The target is the CHAP domain-containing protein from Bdellovibrionales, and the sequence shown may be one domain of it.

Target sequence: MEKFNTLLGVNAQASAYSNGSAQYVSTETHFINDIATGLKWQCVEYVRRWLCQTKNISFASVNYAYEIWEQVDHCYHLKTKTPQPFYNYNNASSTAPLVGDLLVYAKSFLQTGHVAVLVEVNLKKKWVRLAEQNYQNQMWPANYSRQVNVSVTKKNNQPIYSIEDEHLLGWKSLT

The binder is a 70-residue minibinder, and its starting design is the first reference.

Starting design: NVEEEHDEFAEEVVDFVQKNQSLLSAEQLEAFSEVYREFKENEDPEEQERLLEELKELYQEMKETVEEKQ

This is the structural model for those sequences.
Amino acid sequence: MEKFNTLLGVNAQASAYSNGSAQYVSTETHFINDIATGLKWQCVEYVRRWLCQTKNISFASVNYAYEIWEQVDHCYHLKTKTPQPFYNYNNASSTAPLVGDLLVYAKSFLQTGHVAVLVEVNLKKKWVRLAEQNYQNQMWPANYSRQVNVSVTKKNNQPIYSIEDEHLLGWKSLT
Amino acid sequence: NVEEEHDEFAEEVVDFVQKNQSLLSAEQLEAFSEVYREFKENEDPEEQERLLEELKELYQEMKETVEEKQ
Repeated sequence: MEKFNTLLGVNAQASAYSNGSAQYVSTETHFINDIATGLKWQCVEYVRRWLCQTKNISFASVNYAYEIWEQVDHCYHLKTKTPQPFYNYNNASSTAPLVGDLLVYAKSFLQTGHVAVLVEVNLKKKWVRLAEQNYQNQMWPANYSRQVNVSVTKKNNQPIYSIEDEHLLGWKSLT
Repeated sequence: NVEEEHDEFAEEVVDFVQKNQSLLSAEQLEAFSEVYREFKENEDPEEQERLLEELKELYQEMKETVEEKQ
């Protein structure tokens, strides 16, 4: 594991930093342009900052990452505060995951859940790539934290997409 | 010593990036991150010095970008 504050990697305008250990909770809130993104360097802080930087949106505070699934049903625009729906698609869904979707993990993930953002999707080669903080706290291999396989099956003549990752509830999407 | 100075430089740049990230382009940030990864992973002192000089150049460019936008 890299020590707290070590740069792990960058995707788009969002740099990821080591939290030191999975269980560490700092008291330091990170800000971009006076907008609070969360505690350094929790997984929720990263995905909120990624959305702030790339889409000019944010979402309401949660206590734990797994709560994003049930408690967050809107994003809002940073300037206008205009809300827009944030839809859940259970893993093994006929709706394909898209770049910018949040992967939300159940409470069984270290009793806190976890959240990552999808930064690349290749359904022909059957993988996705994630950007995230507080996952193993190691240097990234590239401009993504990890690559995860996707399986595509057929049900009632429709493709069904499953991201092969433990504890994953599904993906949260703007569309 | 030299190793401590390299670590202090890297920490300075990380702090700068944390504070100014919204003013920097994705291309600048990704370029820095790639060279930083190579610097952290490389065990050859000559390559480490070359990569450190490249990091210093990228840092200077980022400082200029932030100054132009303020």

How does the starting design sit? Its first two helices lie against the target, and its third makes no listed contact. On helix 1, the binder's Val14 and Gln18 meet the target's Tyr17, while Gln21 hydrogen-bonds to Ser15, Arg49 and Gln53. On helix 2, Leu29, Phe32, Ser33 and Tyr36 cover a mostly nonpolar stretch of the target around Leu7 and Val10. Charged pairs sit further out: Glu11 with the target's Lys3, and Lys40 with its Glu2. Structures and outcomes alike are in silico predictions, the outcomes drawn from a model's scoring of the interface, and nothing here is measured.

## Ala26Leu/Ser33Thr/Tyr36Lys

Could you give me your best estimate of whether Ala26Leu/Ser33Thr/Tyr36Lys, all on helix 2, strengthens, weakens or preserves binding to the target?

Prediction: Weakens, and by a large margin; the starting design remains the reference. There, Ala26 touches the target's Ala12, Ser33 rests on Val10, and Tyr36 covers Leu7 and Met139. The variant has no reliable modelled placement, so its new contacts cannot be read. Putting a charged lysine where an aromatic ring meets nonpolar side chains may contribute, but the three substitutions cannot be separated.

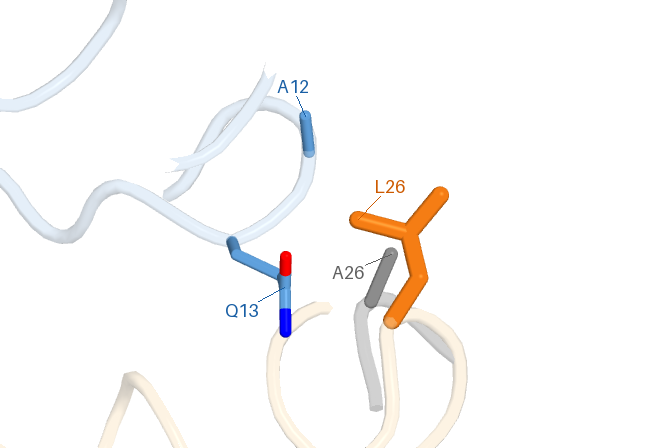
Ala26Leu beside the target's Ala12 and Gln13, with the variant laid onto the earlier design's pose; the old side chain is gray, the new one orange and the target's residues blue. The close-ups each come from a single predicted structure, whose polar contacts are dashed; some don't hold up in repeat predictions, and the text doesn't count them.

## Gln18Tyr

Would you please tell me where the Gln18Tyr variant, changed in the middle of helix 1, stands relative to the running best in terms of binding the target?

Prediction: Behind the reference, which stays in place. Gln18 hydrogen-bonds to the target's Asn5 and lies against Tyr17 and Trp41. In the variant the binder adopts a different pose: Tyr18 now meets Gly9, Trp140, Pro141, Ala142 and Asn143, and hydrogen-bonds to the backbone of Val10 and Ala142. That is a rich set of contacts, so this residue's own list does not explain the decline. The cost presumably lies in the altered pose.

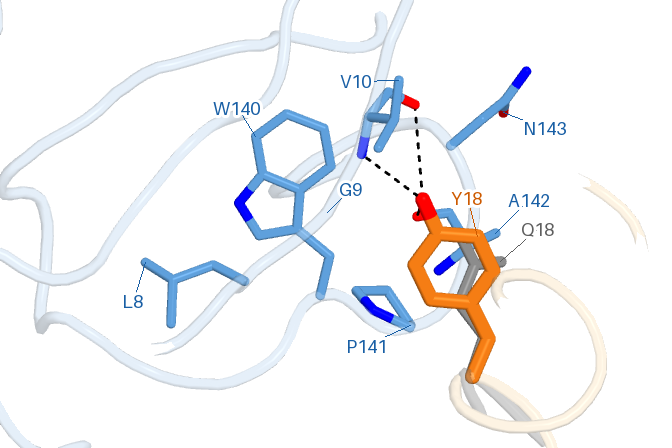
Gln18Tyr near the target's Gly9, Val10, Trp140, Pro141, Ala142 and Asn143, with the old binder laid onto the new pose.

## Leu55Met

Classify the effect of Leu55Met, on helix 3, on interface affinity: enhancing, neutral, or detrimental?

Prediction: Enhancing, so the Leu55Met variant becomes the reference. Neither Leu55 nor Met55 has a steady contact with the target. Elsewhere, the binder's Val14 gains contact with Leu7, and Gln18 trades its hydrogen bond to Asn5 for one to Lys40, while Gln21 loses its bond to Gln53. These shifts run both ways, and they do not explain the gain.

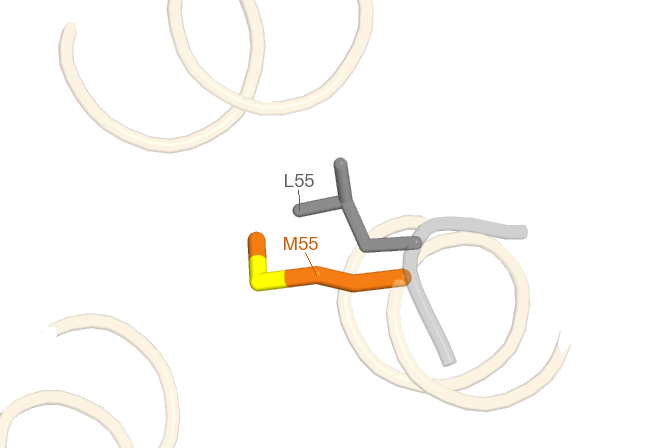
Leu55Met on helix 3, with no target residue close enough to be drawn.

## Asp7Glu

Is Asp7Glu, near the start of helix 1, deleterious to binding of the target?

Prediction: No, it is neutral, and the reference is unchanged. Neither side chain makes a steady contact with the target. The substitution also keeps the negative charge and adds only a little length, so a small effect is unsurprising.

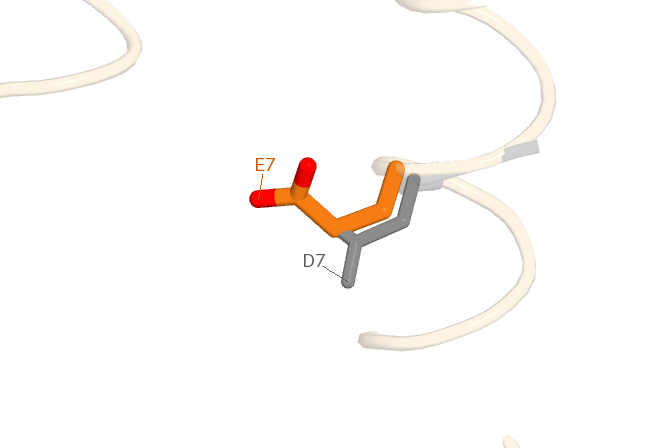
Asp7Glu on helix 1, with no target residue close enough to be drawn.

## Val17Leu/Ser22Gly/Glu30Leu

Could you give me your best estimate of whether Val17Leu/Ser22Gly/Glu30Leu, two substitutions on helix 1 and one on helix 2, strengthens, weakens or preserves binding to the target?

Prediction: Preserves it, roughly, and the reference stands. Position 17 only grazes the target's Tyr17 before, and Leu17 adds a glancing touch on Leu7. Position 30 stays at the fringe, near Val10 and Asn143. The clearest local loss is Ser22's hydrogen bond to Asn33, which glycine, having no side chain, cannot make. Either that bond matters little or the other changes offset it; the combination cannot say which.

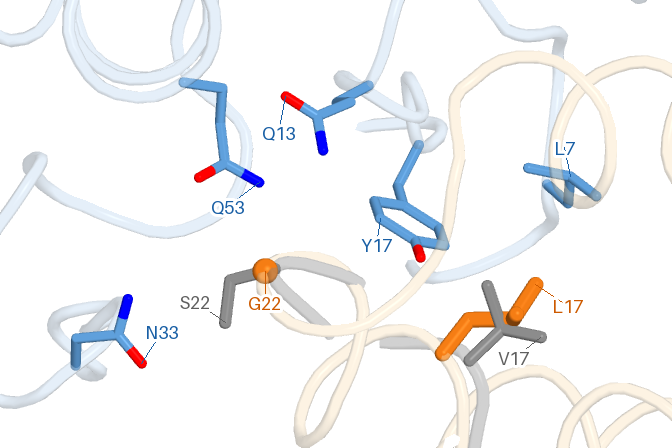
Val17Leu and Ser22Gly near the target's Leu7, Gln13, Tyr17, Asn33 and Gln53.

## Leu29Asn

Would you please tell me where the Leu29Asn variant, changed on helix 2, stands relative to the running best in terms of binding the target?

Prediction: Far behind the reference, which is kept. Leu29 sits firmly against the target's Val10 and Gln13. Asn29 makes only loose contact with Val10, Ala12, Gln13 and Ser15. Gln21 picks up contacts with Gln13 and Ala14, but they do not rescue the variant. The likely reason is polarity: asparagine is a poor replacement for a nonpolar side chain next to valine.

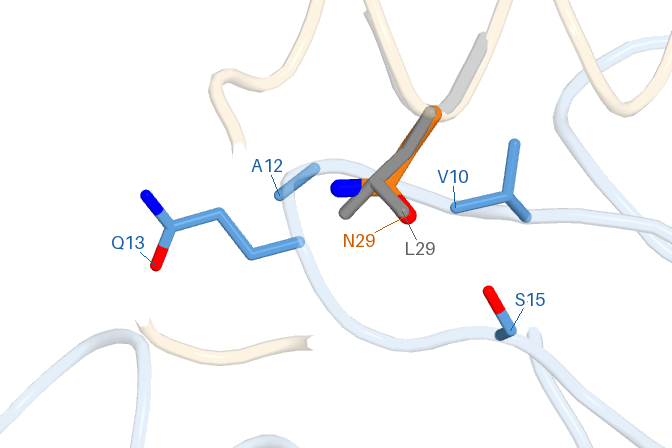
Leu29Asn near the target's Val10, Ala12, Gln13 and Ser15.

## Tyr36Ile

Classify the effect of Tyr36Ile, on helix 2, on interface affinity: enhancing, neutral, or detrimental?

Prediction: Detrimental, and the reference holds. Tyr36 spans the target's Thr6, Leu7 and Met139, whereas Ile36 keeps only Leu7. Isoleucine is nonpolar but smaller and has no ring, so the probable cost is lost coverage.

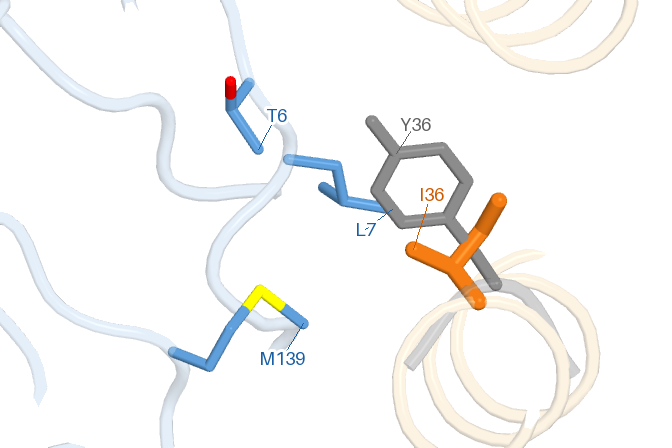
Tyr36Ile near the target's Thr6, Leu7 and Met139.

## Gln18Ser/Gln21Val/Arg37Tyr

Is Gln18Ser/Gln21Val/Arg37Tyr, with two substitutions on helix 1 and one on helix 2, deleterious to binding of the target?

Prediction: Yes, strongly deleterious, and the reference carries on. In it, Gln18 lies against Tyr17 and Trp41 and hydrogen-bonds to Lys40, Gln21 bonds to Ser15 and Arg49, and Arg37 rests on Met139. The variant's placement is too uncertain to show what replaces these. Valine cannot hydrogen-bond through its side chain, which may hurt at position 21, but the blame cannot be divided among the three.

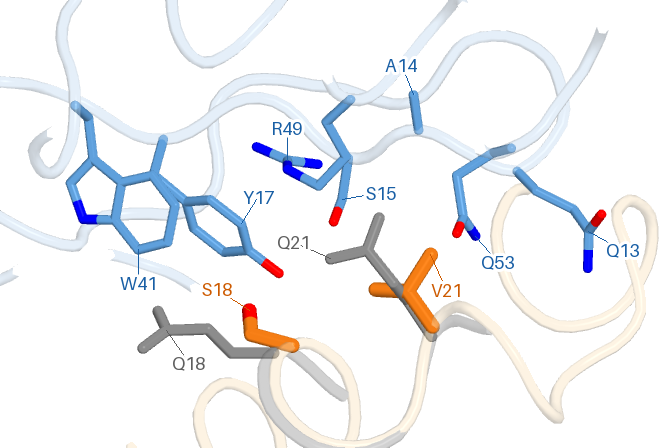
Gln18Ser and Gln21Val near the target's Gln13, Ala14, Ser15, Tyr17, Trp41, Arg49 and Gln53, with the variant laid onto the earlier design's pose.

## Ser33Lys

Could you give me your best estimate of whether Ser33Lys, on helix 2, strengthens, weakens or preserves binding to the target?

Prediction: Weakens, by a wide margin, leaving the reference as it was. Ser33 is a small residue resting on the target's Val10. With lysine there, the model no longer settles on a trustworthy pose. A long, charged side chain is probably a poor match for a spot that holds a small one beside valine.

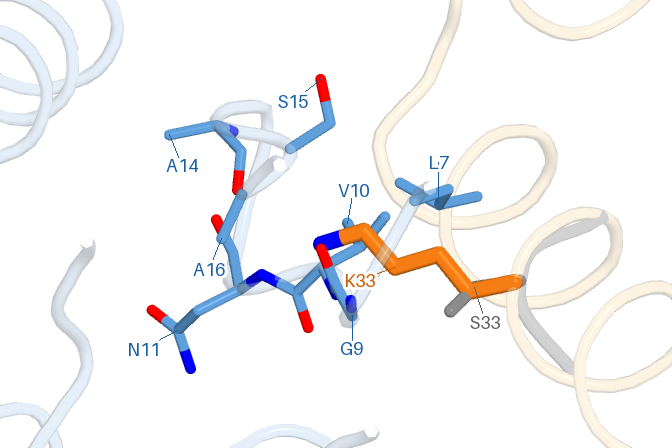
Ser33Lys near the target's Leu7, Gly9, Val10, Asn11, Ala14, Ser15 and Ala16, with the variant laid onto the earlier design's pose.

## Gln21Glu

Would you please tell me where the Gln21Glu variant, changed on helix 1, stands relative to the running best in terms of binding the target?

Prediction: Ahead of the reference, and so the new reference. Gln21 already hydrogen-bonds to the target's Ser15 and Arg49. Glu21 keeps the bond to Ser15, forms a salt bridge with Arg49, and adds a hydrogen bond to Gln53. Its own backbone also bonds to Gln13. The simplest inference is charge: glutamate is negative and arginine positive, while glutamine is neutral.

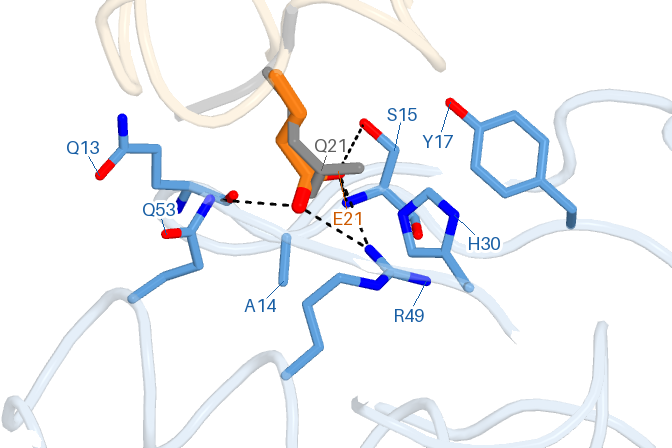
Gln21Glu near the target's Gln13, Ala14, Ser15, Tyr17, His30, Arg49 and Gln53.

## Gln18Phe

Classify the effect of Gln18Phe, on helix 1, on interface affinity: enhancing, neutral, or detrimental?

Prediction: Detrimental, severely so, and the reference does not change. Phe18 still lies against the target's Tyr17 and Trp41, and its backbone still bonds to Tyr17. What disappears is the side chain's hydrogen bond to Lys40, which phenylalanine cannot make. That loss may contribute, but it seems too small to account for so large a drop.

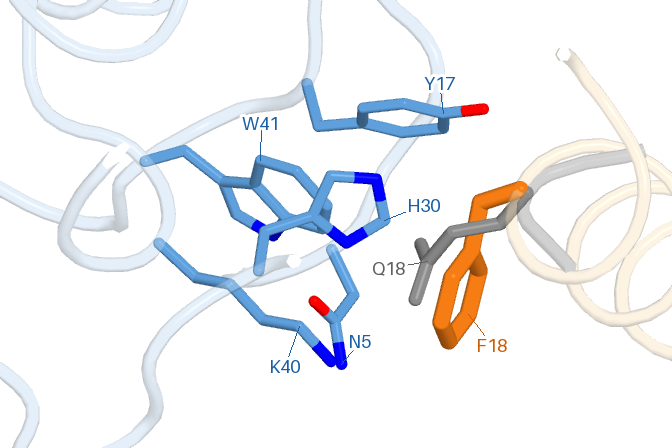
Gln18Phe near the target's Asn5, Tyr17, His30, Lys40 and Trp41.

## Val14Ile

Is Val14Ile, on helix 1, deleterious to binding of the target?

Prediction: No, it is neutral, and the reference stays. Val14 touches the target's Leu7, and Ile14 reaches Tyr17 as well. Arg37 gains contacts with Ala142, while Gln18 loses its hydrogen bond to Lys40. Valine and isoleucine are both nonpolar and differ little in size, which fits the small effect.

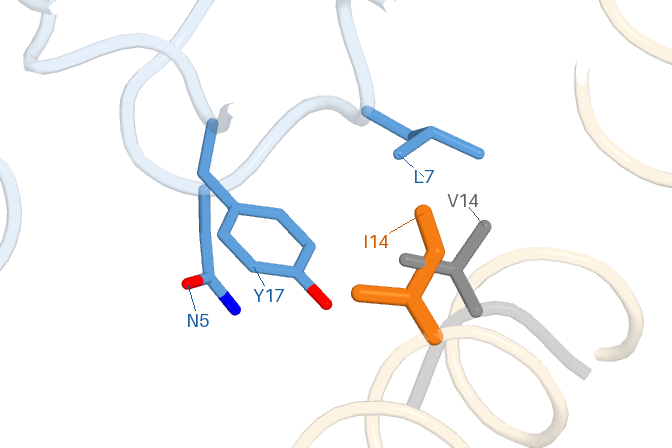
Val14Ile near the target's Asn5, Leu7 and Tyr17.

## Gln18Ile/Glu30Gln/Leu52Ile

Could you give me your best estimate of whether Gln18Ile/Glu30Gln/Leu52Ile, with one substitution on each helix, strengthens, weakens or preserves binding to the target?

Prediction: Strengthens, and the triple variant becomes the reference. Ile18 gives up the hydrogen bond to Lys40 but lies against the target's Asn5, Tyr17 and Trp41. Gln30 only skims Val10 and Asn143, losing Glu30's bond to the backbone of Ala12. Position 52 has no steady contact before or after. A nonpolar side chain suits the two aromatic neighbors of position 18, yet the gain belongs to the set, since no variant tests its members alone.

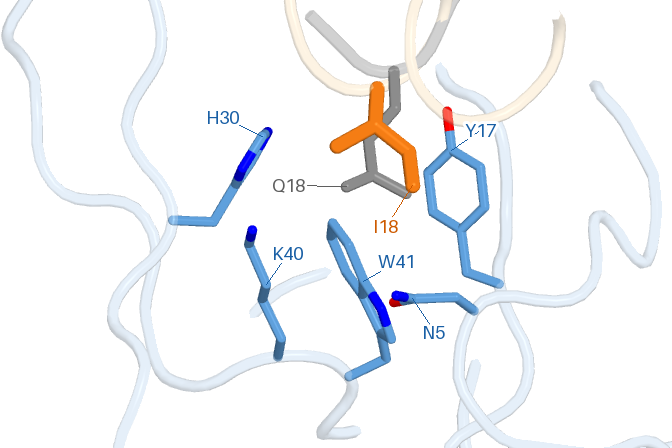
Gln18Ile near the target's Asn5, Tyr17, His30, Lys40 and Trp41.

## Ile18Leu/Glu21Gln/Leu24Phe

Would you please tell me where the Ile18Leu/Glu21Gln/Leu24Phe variant, changed on helix 1 and the loop after it, stands relative to the running best in terms of binding the target?

Prediction: Far behind the reference, which is retained. The binder takes up a different pose. Leu18 moves to Leu7, Gly9 and Val10; Gln21 leaves Arg49 for Met139 and the backbone of Trp140; and Phe24 has no steady contact, where Leu24's backbone had bonded to Gln13. Losing the negative charge that pairs with Arg49 is a plausible factor, but the three changes remain entangled.

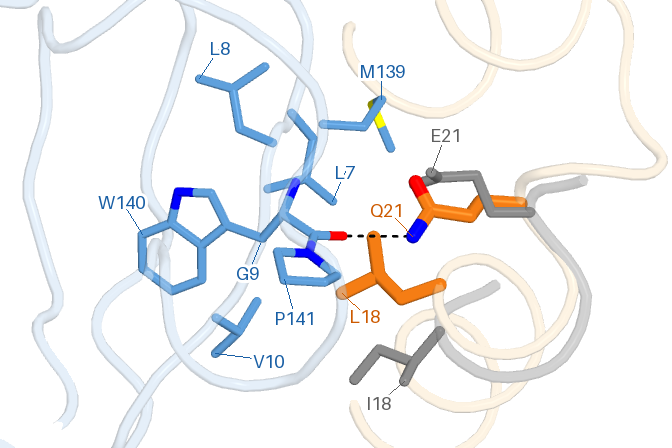
Ile18Leu and Glu21Gln near the target's Leu7, Gly9, Val10, Met139, Trp140 and Pro141, with the old binder laid onto the new pose.

## Glu21Phe

Classify the effect of Glu21Phe, on helix 1, on interface affinity: enhancing, neutral, or detrimental?

Prediction: Detrimental, by a large margin, and the reference is untouched. Glu21 has its salt bridge with Arg49 and hydrogen bonds to Ser15 and Gln53. Phe21 instead lies against His30, Ile32 and Arg49, and Ser22 loses its bonds to Gln13 and Asn33. Phenylalanine has neither the charge nor the hydrogen-bonding groups to replace glutamate, the likeliest reason for the fall.

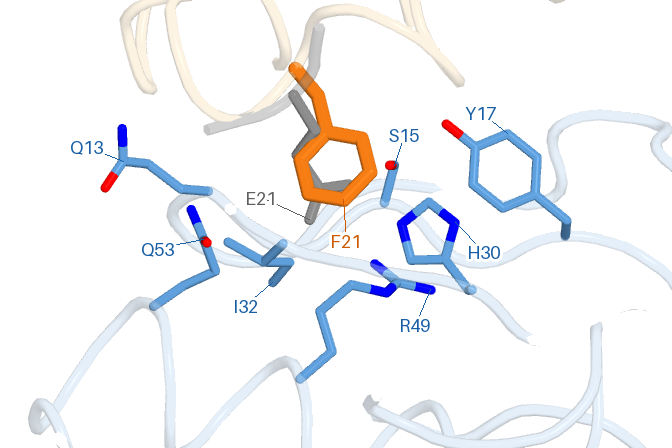
Glu21Phe near the target's Gln13, Ser15, Tyr17, His30, Ile32, Arg49 and Gln53.

## Ser22Ala

Is Ser22Ala, on helix 1, deleterious to binding of the target?

Prediction: No, it is neutral, and the reference is not replaced. Ala22 loses the side chain's hydrogen bond to the target's Asn33 but keeps the backbone bond to Gln13. The bond to Asn33 therefore seems to add little to the predicted affinity.

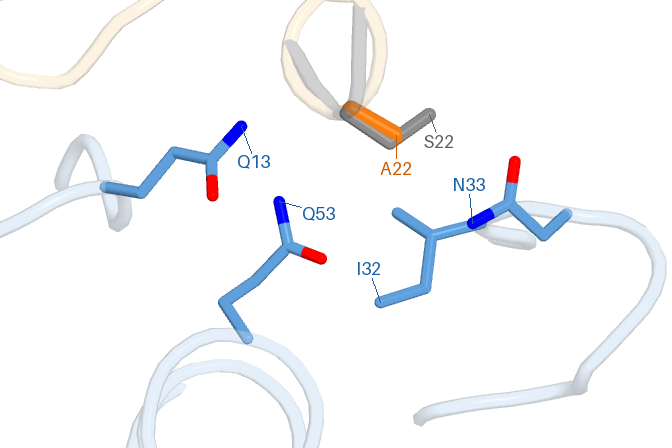
Ser22Ala near the target's Gln13, Ile32, Asn33 and Gln53.

## The final design

Which design is the overall best? It is the last reference: the starting design with Gln18Ile, Gln21Glu, Glu30Gln, Leu52Ile and Leu55Met. It is predicted to bind far better than the start, with a confidently modelled interface.

Final design: NVEEEHDEFAEEVVDFVIKNESLLSAEQLQAFSEVYREFKENEDPEEQERLIEEMKELYQEMKETVEEKQ

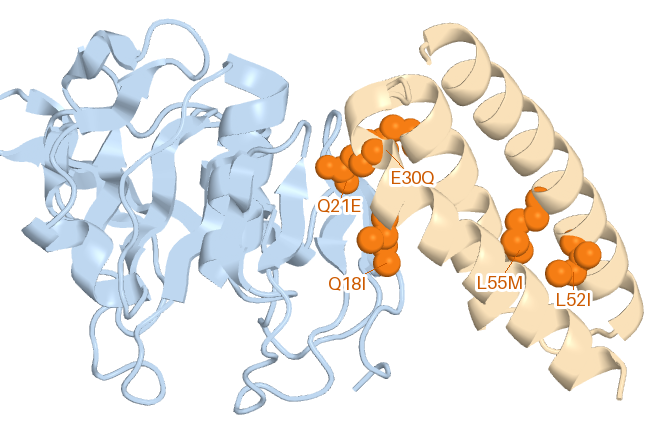
The whole final complex, with the target pale blue, the binder pale orange and the side chains that differ from the start shown as orange spheres.

## What does this target want from a binder?

The predictions favor a negative charge at binder position 21, facing the target's Arg49 with Ser15 and Gln53 close by. Glutamate outranks glutamine there, and phenylalanine does badly.

Position 18, beside Tyr17 and Trp41, is selective. Isoleucine is favored, though it arrived with two other substitutions. Tyrosine and phenylalanine each fall behind glutamine, so being nonpolar or aromatic is not enough.

On helix 2, the predictions favor leucine at 29, against Val10 and Gln13, and tyrosine at 36, across Thr6, Leu7 and Met139. Position 33, beside Val10, favors small serine over lysine; threonine was tried only in a failed combination.

Positions 14 and 22 look forgiving: valine or isoleucine serves at 14, and serine or alanine at 22. Helix 3 can matter without touching the target, as Leu55Met suggests, though the contacts do not show why.

What to avoid, then, is a polar side chain at 29, a long charged one at 33, the loss of the ring at 36, and the loss of the charge at 21.